The nanobody in this study covered a largely helical surface of the small ribosomal subunit protein bS20 from Bdellovibrionota. The patch joined the target's C-terminal helix to the end of an earlier helix, and mixed long basic side chains with aliphatic ones and serines. All structures and effects on binding described here came from prediction, so they are presumably reasonable estimates, but none was measured.

Target sequence: MANHKSSVKRAKQEKKRRMTNKTKTAASRTAVKALRAAVSKGDVAEARTLLVKAQSLLAKLAKSPAMKKQTASRKTSRLTKLVASINK

Starting nanobody: EVQLLESGGGLVQPGGSLRLSCAASGRIDDDFVVGWFRQAPGKGREFVATIVLEFDVTYYGDSVKGRFTISRDNSKNTAYLQMNSLRAEDTAVYYCAAVTYSRLRTIRVGNYDYWGQGTQVTVSS

Co-folded model of the target and the binder:
Amino acid sequence: MANHKSSVKRAKQEKKRRMTNKTKTAASRTAVKALRAAVSKGDVAEARTLLVKAQSLLAKLAKSPAMKKQTASRKTSRLTKLVASINK
Amino acid sequence: EVQLLESGGGLVQPGGSLRLSCAASGRIDDDFVVGWFRQAPGKGREFVATIVLEFDVTYYGDSVKGRFTISRDNSKNTAYLQMNSLRAEDTAVYYCAAVTYSRLRTIRVGNYDYWGQGTQVTVSS
């Protein structure tokens, strides 16, 4: 009885974890896409706001197997520079 | 070292169109930023357009926004500037410039490392 319940709990945790990583990946892509659009418009204030959101989502994603920490750090650094490049 | 060569300049009537090309020696990969600048007689160099290749992000000077389009052709190692609705004030020597993303500071400032020799665009009424 206990082994069956613990197996069901583990299966639910794996499914929830997989859905959370997929959602984090989609959220990070959406945030980066919005950031690119703000940069193209030259909207520095919107771009800075969206940069903070994108950085937070990439950092959360890098805590999982979905993205290596080095990859997230490189993406974050390059996005930060992108926003700075339109700031005069 | 990257070498840039502009082409496609010429004489055109107001309201006309021209397409400038910037051919690069070697491969300009996604680590590069390509820009177009122009210099009219007796004036300083003016920012026209930029494409940040990694993100496919374009940015335009206010005087050309809506009329000019920067693009690139990955297979030909070439950037383009499509210039529509040309006006007399667009008359200038147009320069292609490039810089690696890591060295870029400000898109609108001509602190690019590589420059072409320029192509003349003349819009005469």

Residues were numbered sequentially along each chain, without an antibody numbering scheme. In the starting model, Asp31 of CDR1 formed salt bridges with target Arg74 and Arg78. CDR2 reached across both helices, touching target Arg36, Val39, Ser40, Arg78, Leu79 and Leu82, while CDR3 lay along target Arg78, Lys81, Leu82 and Ser85. Every replacement was made in the nanobody, and each variant was compared with its parent, the best design up to that point.

Tyr101Leu/Arg108Phe, both in CDR3, was predicted to improve binding. Tyr101 had rested against target Arg78, Lys81 and Leu82 and hydrogen-bonded to the backbone of Arg78 and Leu82. Leucine kept only the packing on Arg78 and Lys81. At position 108, arginine had merely grazed target Lys88, whereas phenylalanine lay against Ile86, Asn87 and Lys88. Nanobody Thr106 also gained hydrogen bonds to the backbone of target Ser85 and Asn87. Trading a positive charge near a lysine for a nonpolar ring plausibly suited the target's tail, although the separate contributions of the replacements were unresolved. This variant became the parent.

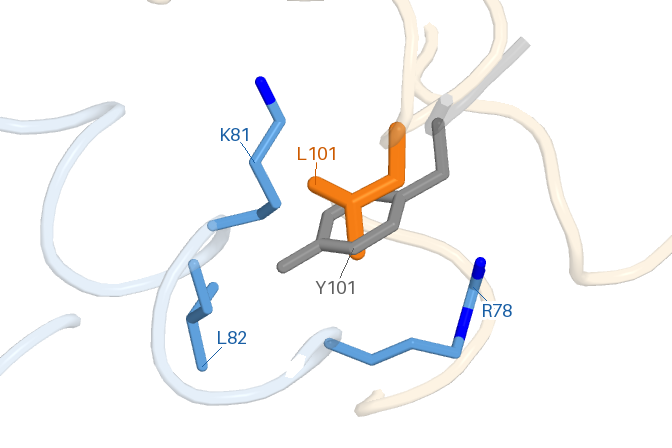
Tyr101Leu beside target Arg78, Lys81 and Leu82, with the old side chain in gray, the new one in orange and target residues in blue. Here and below, any dashes link polar atoms that lie close in one sampled model; some don't hold up in repeat predictions, and the text doesn't count them.

With Val52Ala/Leu101Ala, predicted affinity decreased. In the parent, Val52 of CDR2 had touched target Leu82, and Leu101 had leaned on Arg78 and Lys81. The variant settled into a different pose, with Ala52 against the target's own Val52 and the backbone of Ala101 hydrogen-bonded to target Lys53. Shortening both side chains probably left too little nonpolar surface to favor the original site.

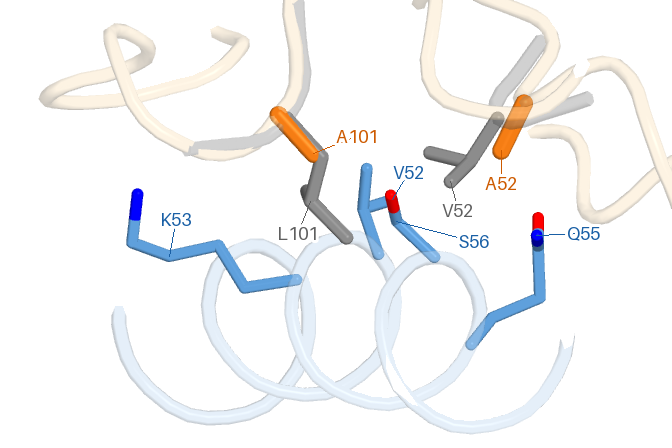
Val52Ala/Leu101Ala near target Val52, Lys53, Gln55 and Ser56, with the parent laid onto the new pose.

Leu101Gln was predicted to weaken binding greatly. The model could no longer place the nanobody with confidence, so no new contacts could be assigned. Leucine had packed on target Arg78 and Lys81, whose side chains offer hydrocarbon stems beneath their charged tips. A flexible, polar amide was presumably a poor partner for those stems.

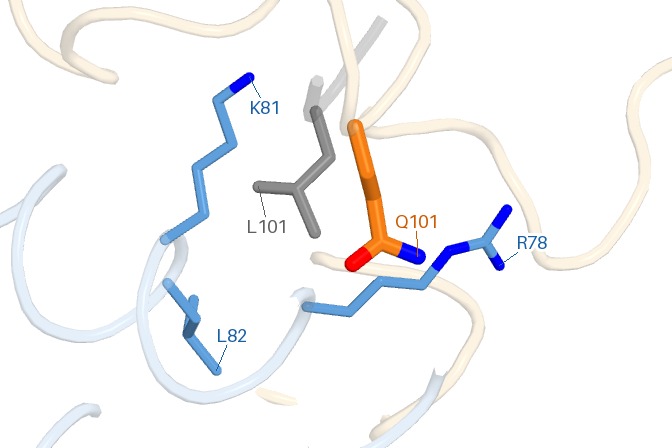
Leu101Gln with target Arg78, Lys81 and Leu82.

The Phe55Ser/Leu104Ile variant was expected to be a much weaker binder, and it had no reliable pose. Phe55 of CDR2 had spanned both helices, contacting target Arg36, Arg78, Leu79 and Leu82, while its backbone hydrogen-bonded to Arg36. Leu104 of CDR3 had touched target Ser85. Losing the aromatic ring seemed the likelier cause, since serine could cover little of that surface, but the pair was tested together.

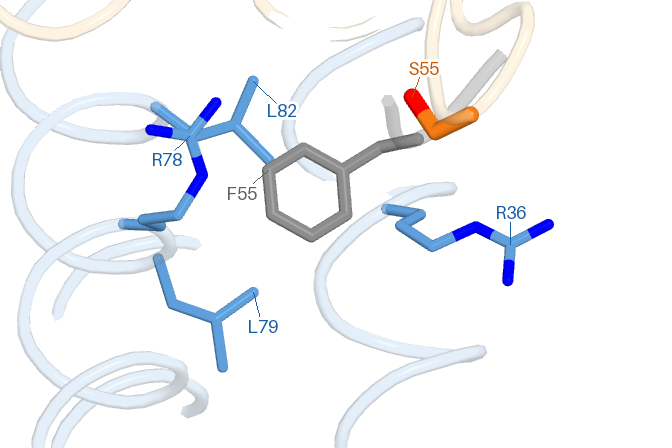
Phe55Ser among target Arg36, Arg78, Leu79 and Leu82, with the variant laid onto the parent's pose.

Predicted affinity increased with Val52Ile/Leu104Ile. Ile52 sat on target Leu82 as valine had, and its extra carbon may have filled that nonpolar contact more fully. Position 104 exchanged its packing on target Ser85 for a hydrogen bond from its backbone to Lys81, suggesting a small adjustment of the loop. Neither replacement could be credited alone, but Ile104 was evidently tolerated here, which added to the suspicion of Phe55Ser in the preceding variant. Both isoleucines were carried forward.

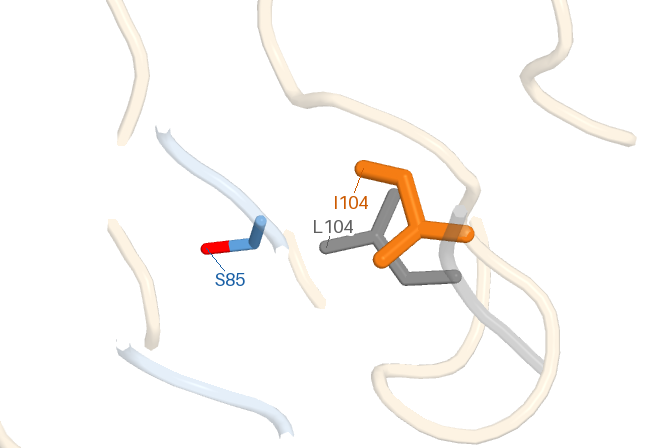
Leu104Ile next to target Ser85.

Arg105Tyr/Ile107Met, in CDR3, was predicted to impair binding severely. Arg105 had only brushed target Ala84 and Ser85, while Ile107 had both packed on Ser85 and shared a backbone-to-backbone hydrogen bond with it. No dependable pose remained. Methionine is more flexible than the β-branched isoleucine and might have supported that backbone pairing less well, though an effect of the tyrosine could not be excluded.

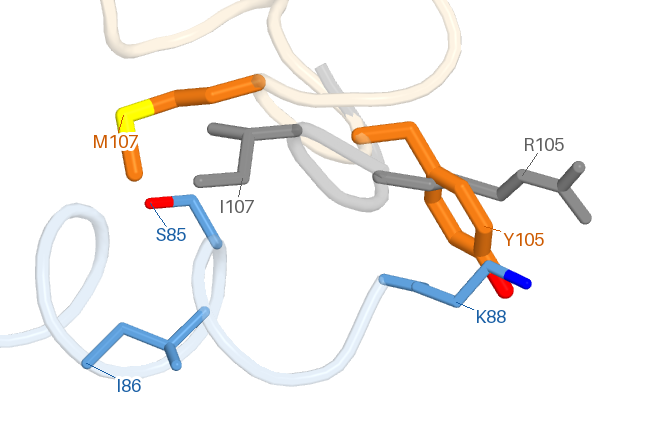
Arg105Tyr/Ile107Met near target Ser85, Ile86 and Lys88.

For Phe55Gln/Leu101Val, predicted affinity fell sharply, and the placement of the nanobody became uncertain. Glutamine put a polar group where the ring had met target Leu79 and Leu82 and the arginines at 36 and 78. Valine shortened the side chain that had reached target Arg78 and Lys81. Either could have thinned the nonpolar contact around Arg78. The parent was retained.

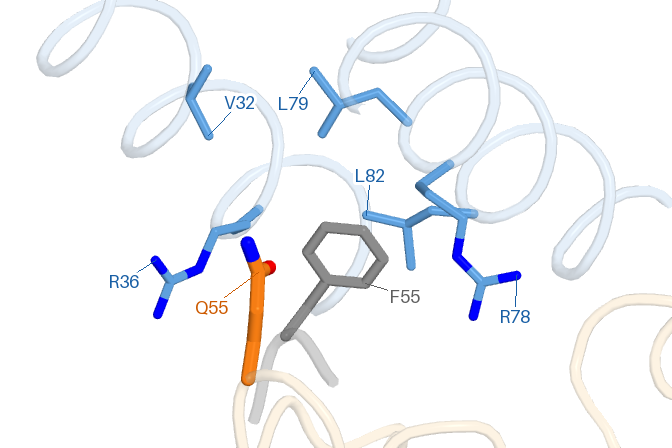
Phe55Gln with target Val32, Arg36, Arg78, Leu79 and Leu82, the variant laid onto the parent's pose.

Asp31Leu/Glu54Leu was expected to give a far weaker binder. Asp31 of CDR1 and Glu54 of CDR2 had each formed a salt bridge with target Arg78, and Glu54 had also packed against it. With both carboxylates gone, the model found no convincing arrangement. Leucine could in principle lie along an arginine's stem, but it could not balance the charge at the tip, which probably mattered at these positions.

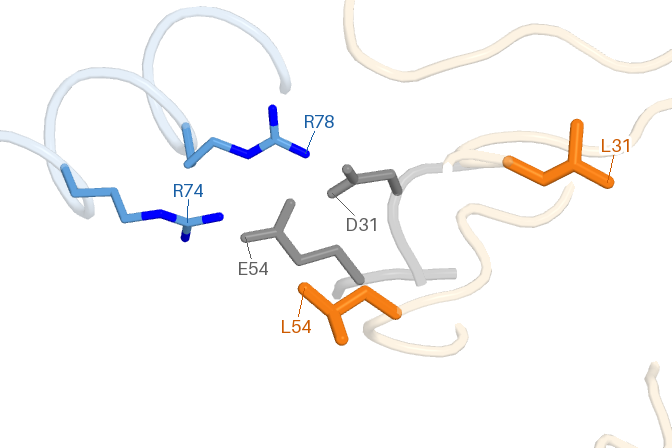
Asp31Leu/Glu54Leu near target Arg74 and Arg78, with the variant laid onto the parent's pose.

A large decrease in predicted affinity followed Ser102Lys/Phe108Met, both in CDR3. Ser102 had been only marginally in contact with target Arg78 and Lys81, and Phe108 had covered Ile86, Asn87 and Lys88. The variant could not be positioned reliably. Lysine would have brought a positive charge close to basic residues, and methionine lacked the flat, rigid face of the ring, so either might have been responsible.

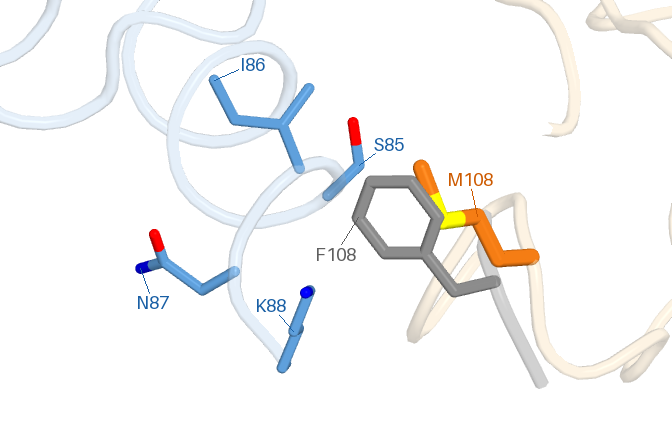
Phe108Met beside target Ser85, Ile86, Asn87 and Lys88.

Tyr59Asn, in CDR2, was predicted to strengthen binding. Tyrosine had lain against target Ser40 and Gly42, where the earlier helix gives way to a loop. Asparagine kept only the Ser40 contact, and in CDR3, Ser102 now packed on target Lys81. A smaller polar residue at this edge may have let the nanobody settle differently, but the contacts did not clearly explain the gain. This variant was adopted as the parent.

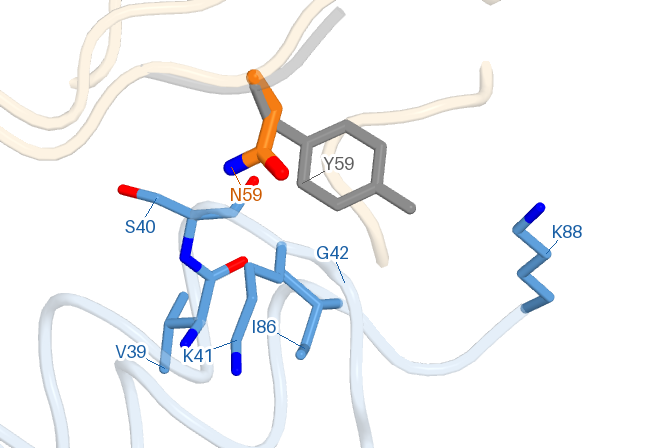
Tyr59Asn with target Val39, Ser40, Lys41, Gly42, Ile86 and Lys88.

Glu54Gln was predicted to impair binding strongly, leaving no trustworthy pose. Glutamate had packed on target Arg78 and formed a salt bridge with it. Glutamine has almost the same size and can still hydrogen-bond, but it is neutral. The comparison therefore pointed to the negative charge as the important property, even with nanobody Asp31 still present.

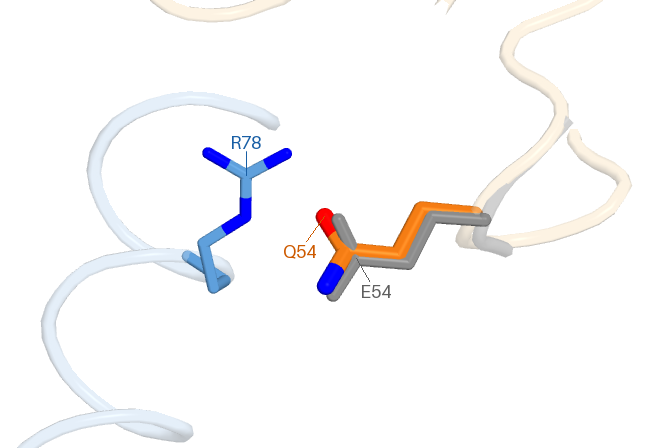
Glu54Gln and target Arg78, with the variant laid onto the parent's pose.

Phe55Trp was expected to make the nanobody a much weaker binder. In this parent, Phe55 nestled against target Arg78, Leu79 and Leu82 and kept its backbone hydrogen bond to Arg36. With tryptophan, the pose was no longer well defined. Aromatic character alone was apparently insufficient, and the larger indole may not have fitted between the helices. Together with the serine and glutamine variants, this suggested a requirement for both shape and hydrophobicity.

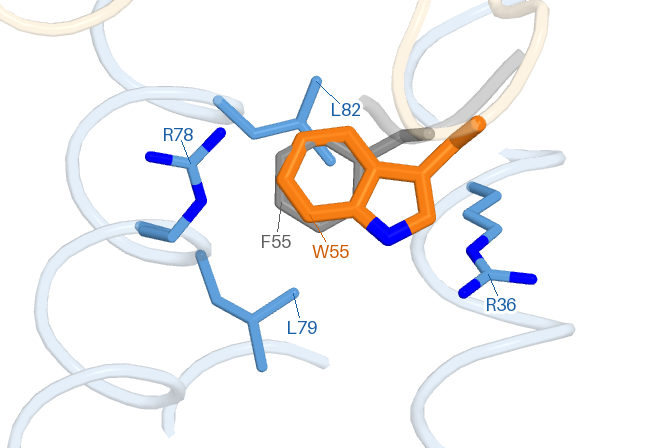
Phe55Trp among target Arg36, Arg78, Leu79 and Leu82.

Predicted affinity decreased with Thr106Val, in CDR3. Threonine had hydrogen-bonded to the backbone of target Ser85 and Asn87, whereas valine hardly reached either residue. The side chains are similar in shape, with a methyl in place of the hydroxyl, so the loss most likely reflected the missing hydrogen bonds. Backbone groups exposed at the end of a helix are natural partners for a small polar side chain.

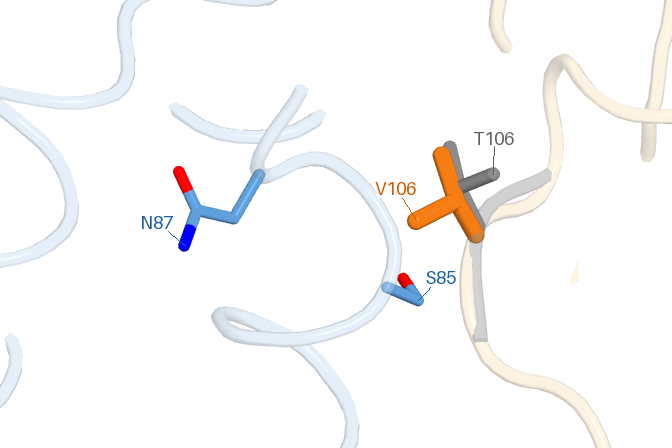
Thr106Val next to target Ser85 and Asn87.

Ile107Leu/Phe108Val was predicted to weaken binding markedly. Ile107 had packed on target Ser85 and paired with its backbone, and Phe108 had rested on Ile86 and Lys88. Although both new residues were hydrophobic, no credible pose emerged. Leucine moved the branch point at 107 and valine offered much less reach at 108, and the two effects could not be separated.

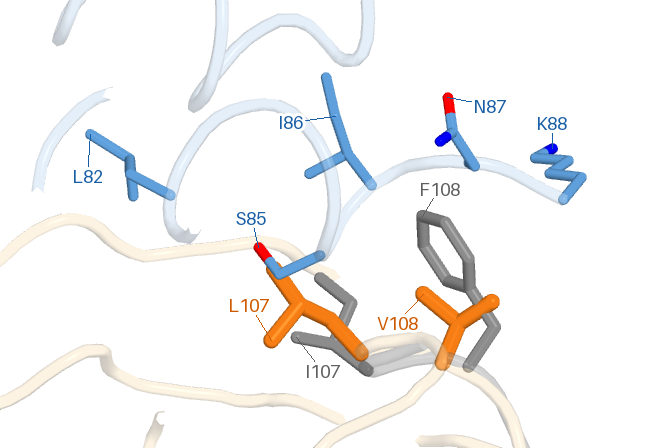
Ile107Leu/Phe108Val near target Leu82, Ser85, Ile86, Asn87 and Lys88, with the variant laid onto the parent's pose.

Phe108Arg, which restored the starting residue, caused a steep drop in predicted affinity and left the pose unresolved. It removed the ring from target Ile86 and Lys88 and put a positive charge back near that lysine. This single replacement supported a real preference for phenylalanine in the model. The starting design had adopted a pose with Arg108, however, so the size of the penalty may have depended on the intervening replacements.

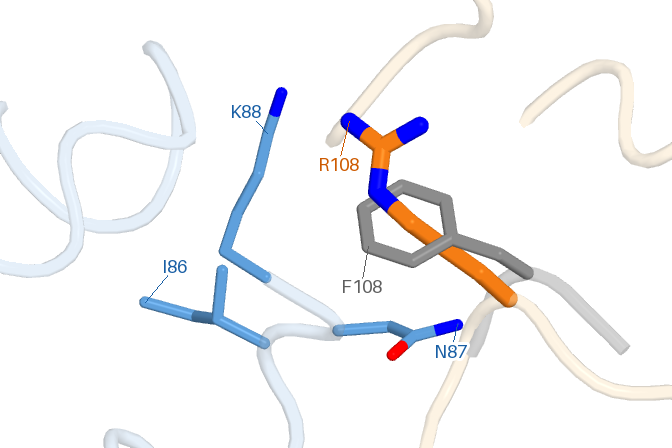
Phe108Arg beside target Ile86, Asn87 and Lys88.

The Glu54Trp variant was expected to be a far weaker binder, and the model was unsure where to place it. Tryptophan can stack against arginine, but here it apparently could not stand in for glutamate's packing and salt bridge with target Arg78. Its bulk may have contributed, although the loss of charge was what it shared with the leucine and glutamine variants.

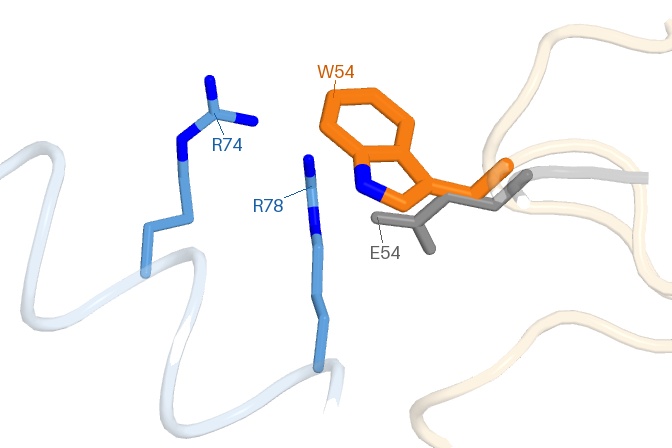
Glu54Trp with target Arg74 and Arg78.

The best design overall was thus the Tyr59Asn variant, which differed from the start by Val52Ile/Tyr59Asn/Tyr101Leu/Leu104Ile/Arg108Phe. It was predicted to bind far more strongly than the starting nanobody, although confidence in its modelled interface was only moderate.

Final nanobody: EVQLLESGGGLVQPGGSLRLSCAASGRIDDDFVVGWFRQAPGKGREFVATIILEFDVTNYGDSVKGRFTISRDNSKNTAYLQMNSLRAEDTAVYYCAAVTLSRIRTIFVGNYDYWGQGTQVTVSS

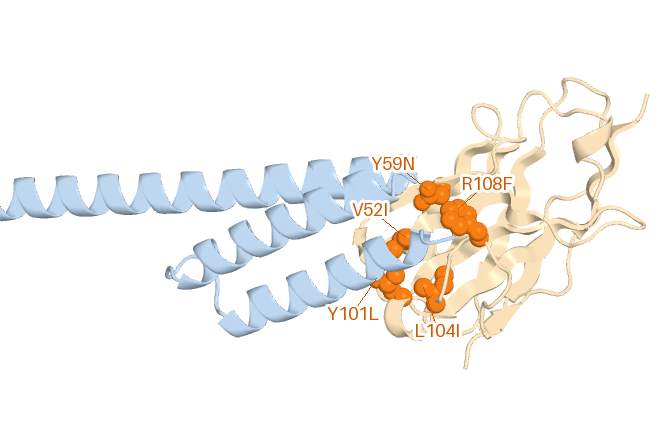
The whole final complex, with the target in pale blue, the nanobody in pale orange and the side chains that differ from the start as orange spheres.

For this target, the predictions favored a binder that met both the charged tip and the nonpolar stem of target Arg78. The tip called for negative charge, supplied by nanobody Glu54 with Asp31 alongside, although Asp31 was never tested alone. The stem and neighboring target Lys81, Leu79 and Leu82 suited closely sized hydrophobic residues: phenylalanine at 55, leucine at 101 and probably isoleucine at 52. At the target's tail, the predictions favored a hydroxyl at nanobody 106 for the backbone of Ser85 and Asn87, and phenylalanine at 108 against Ile86 and Lys88, with Ile107 retained for its pairing with Ser85. Near target Ser40, asparagine was preferred to tyrosine at 59, beside the unchanged contacts of nanobody Val57 and Thr58. The changes to avoid were neutralizing 54, enlarging the ring at 55, putting glutamine at 101, removing the hydroxyl at 106 and returning arginine to 108. Paired replacements also argued, less directly, against small or polar residues at 55, shorter ones at 52, 101 and 108, and lysine at 102.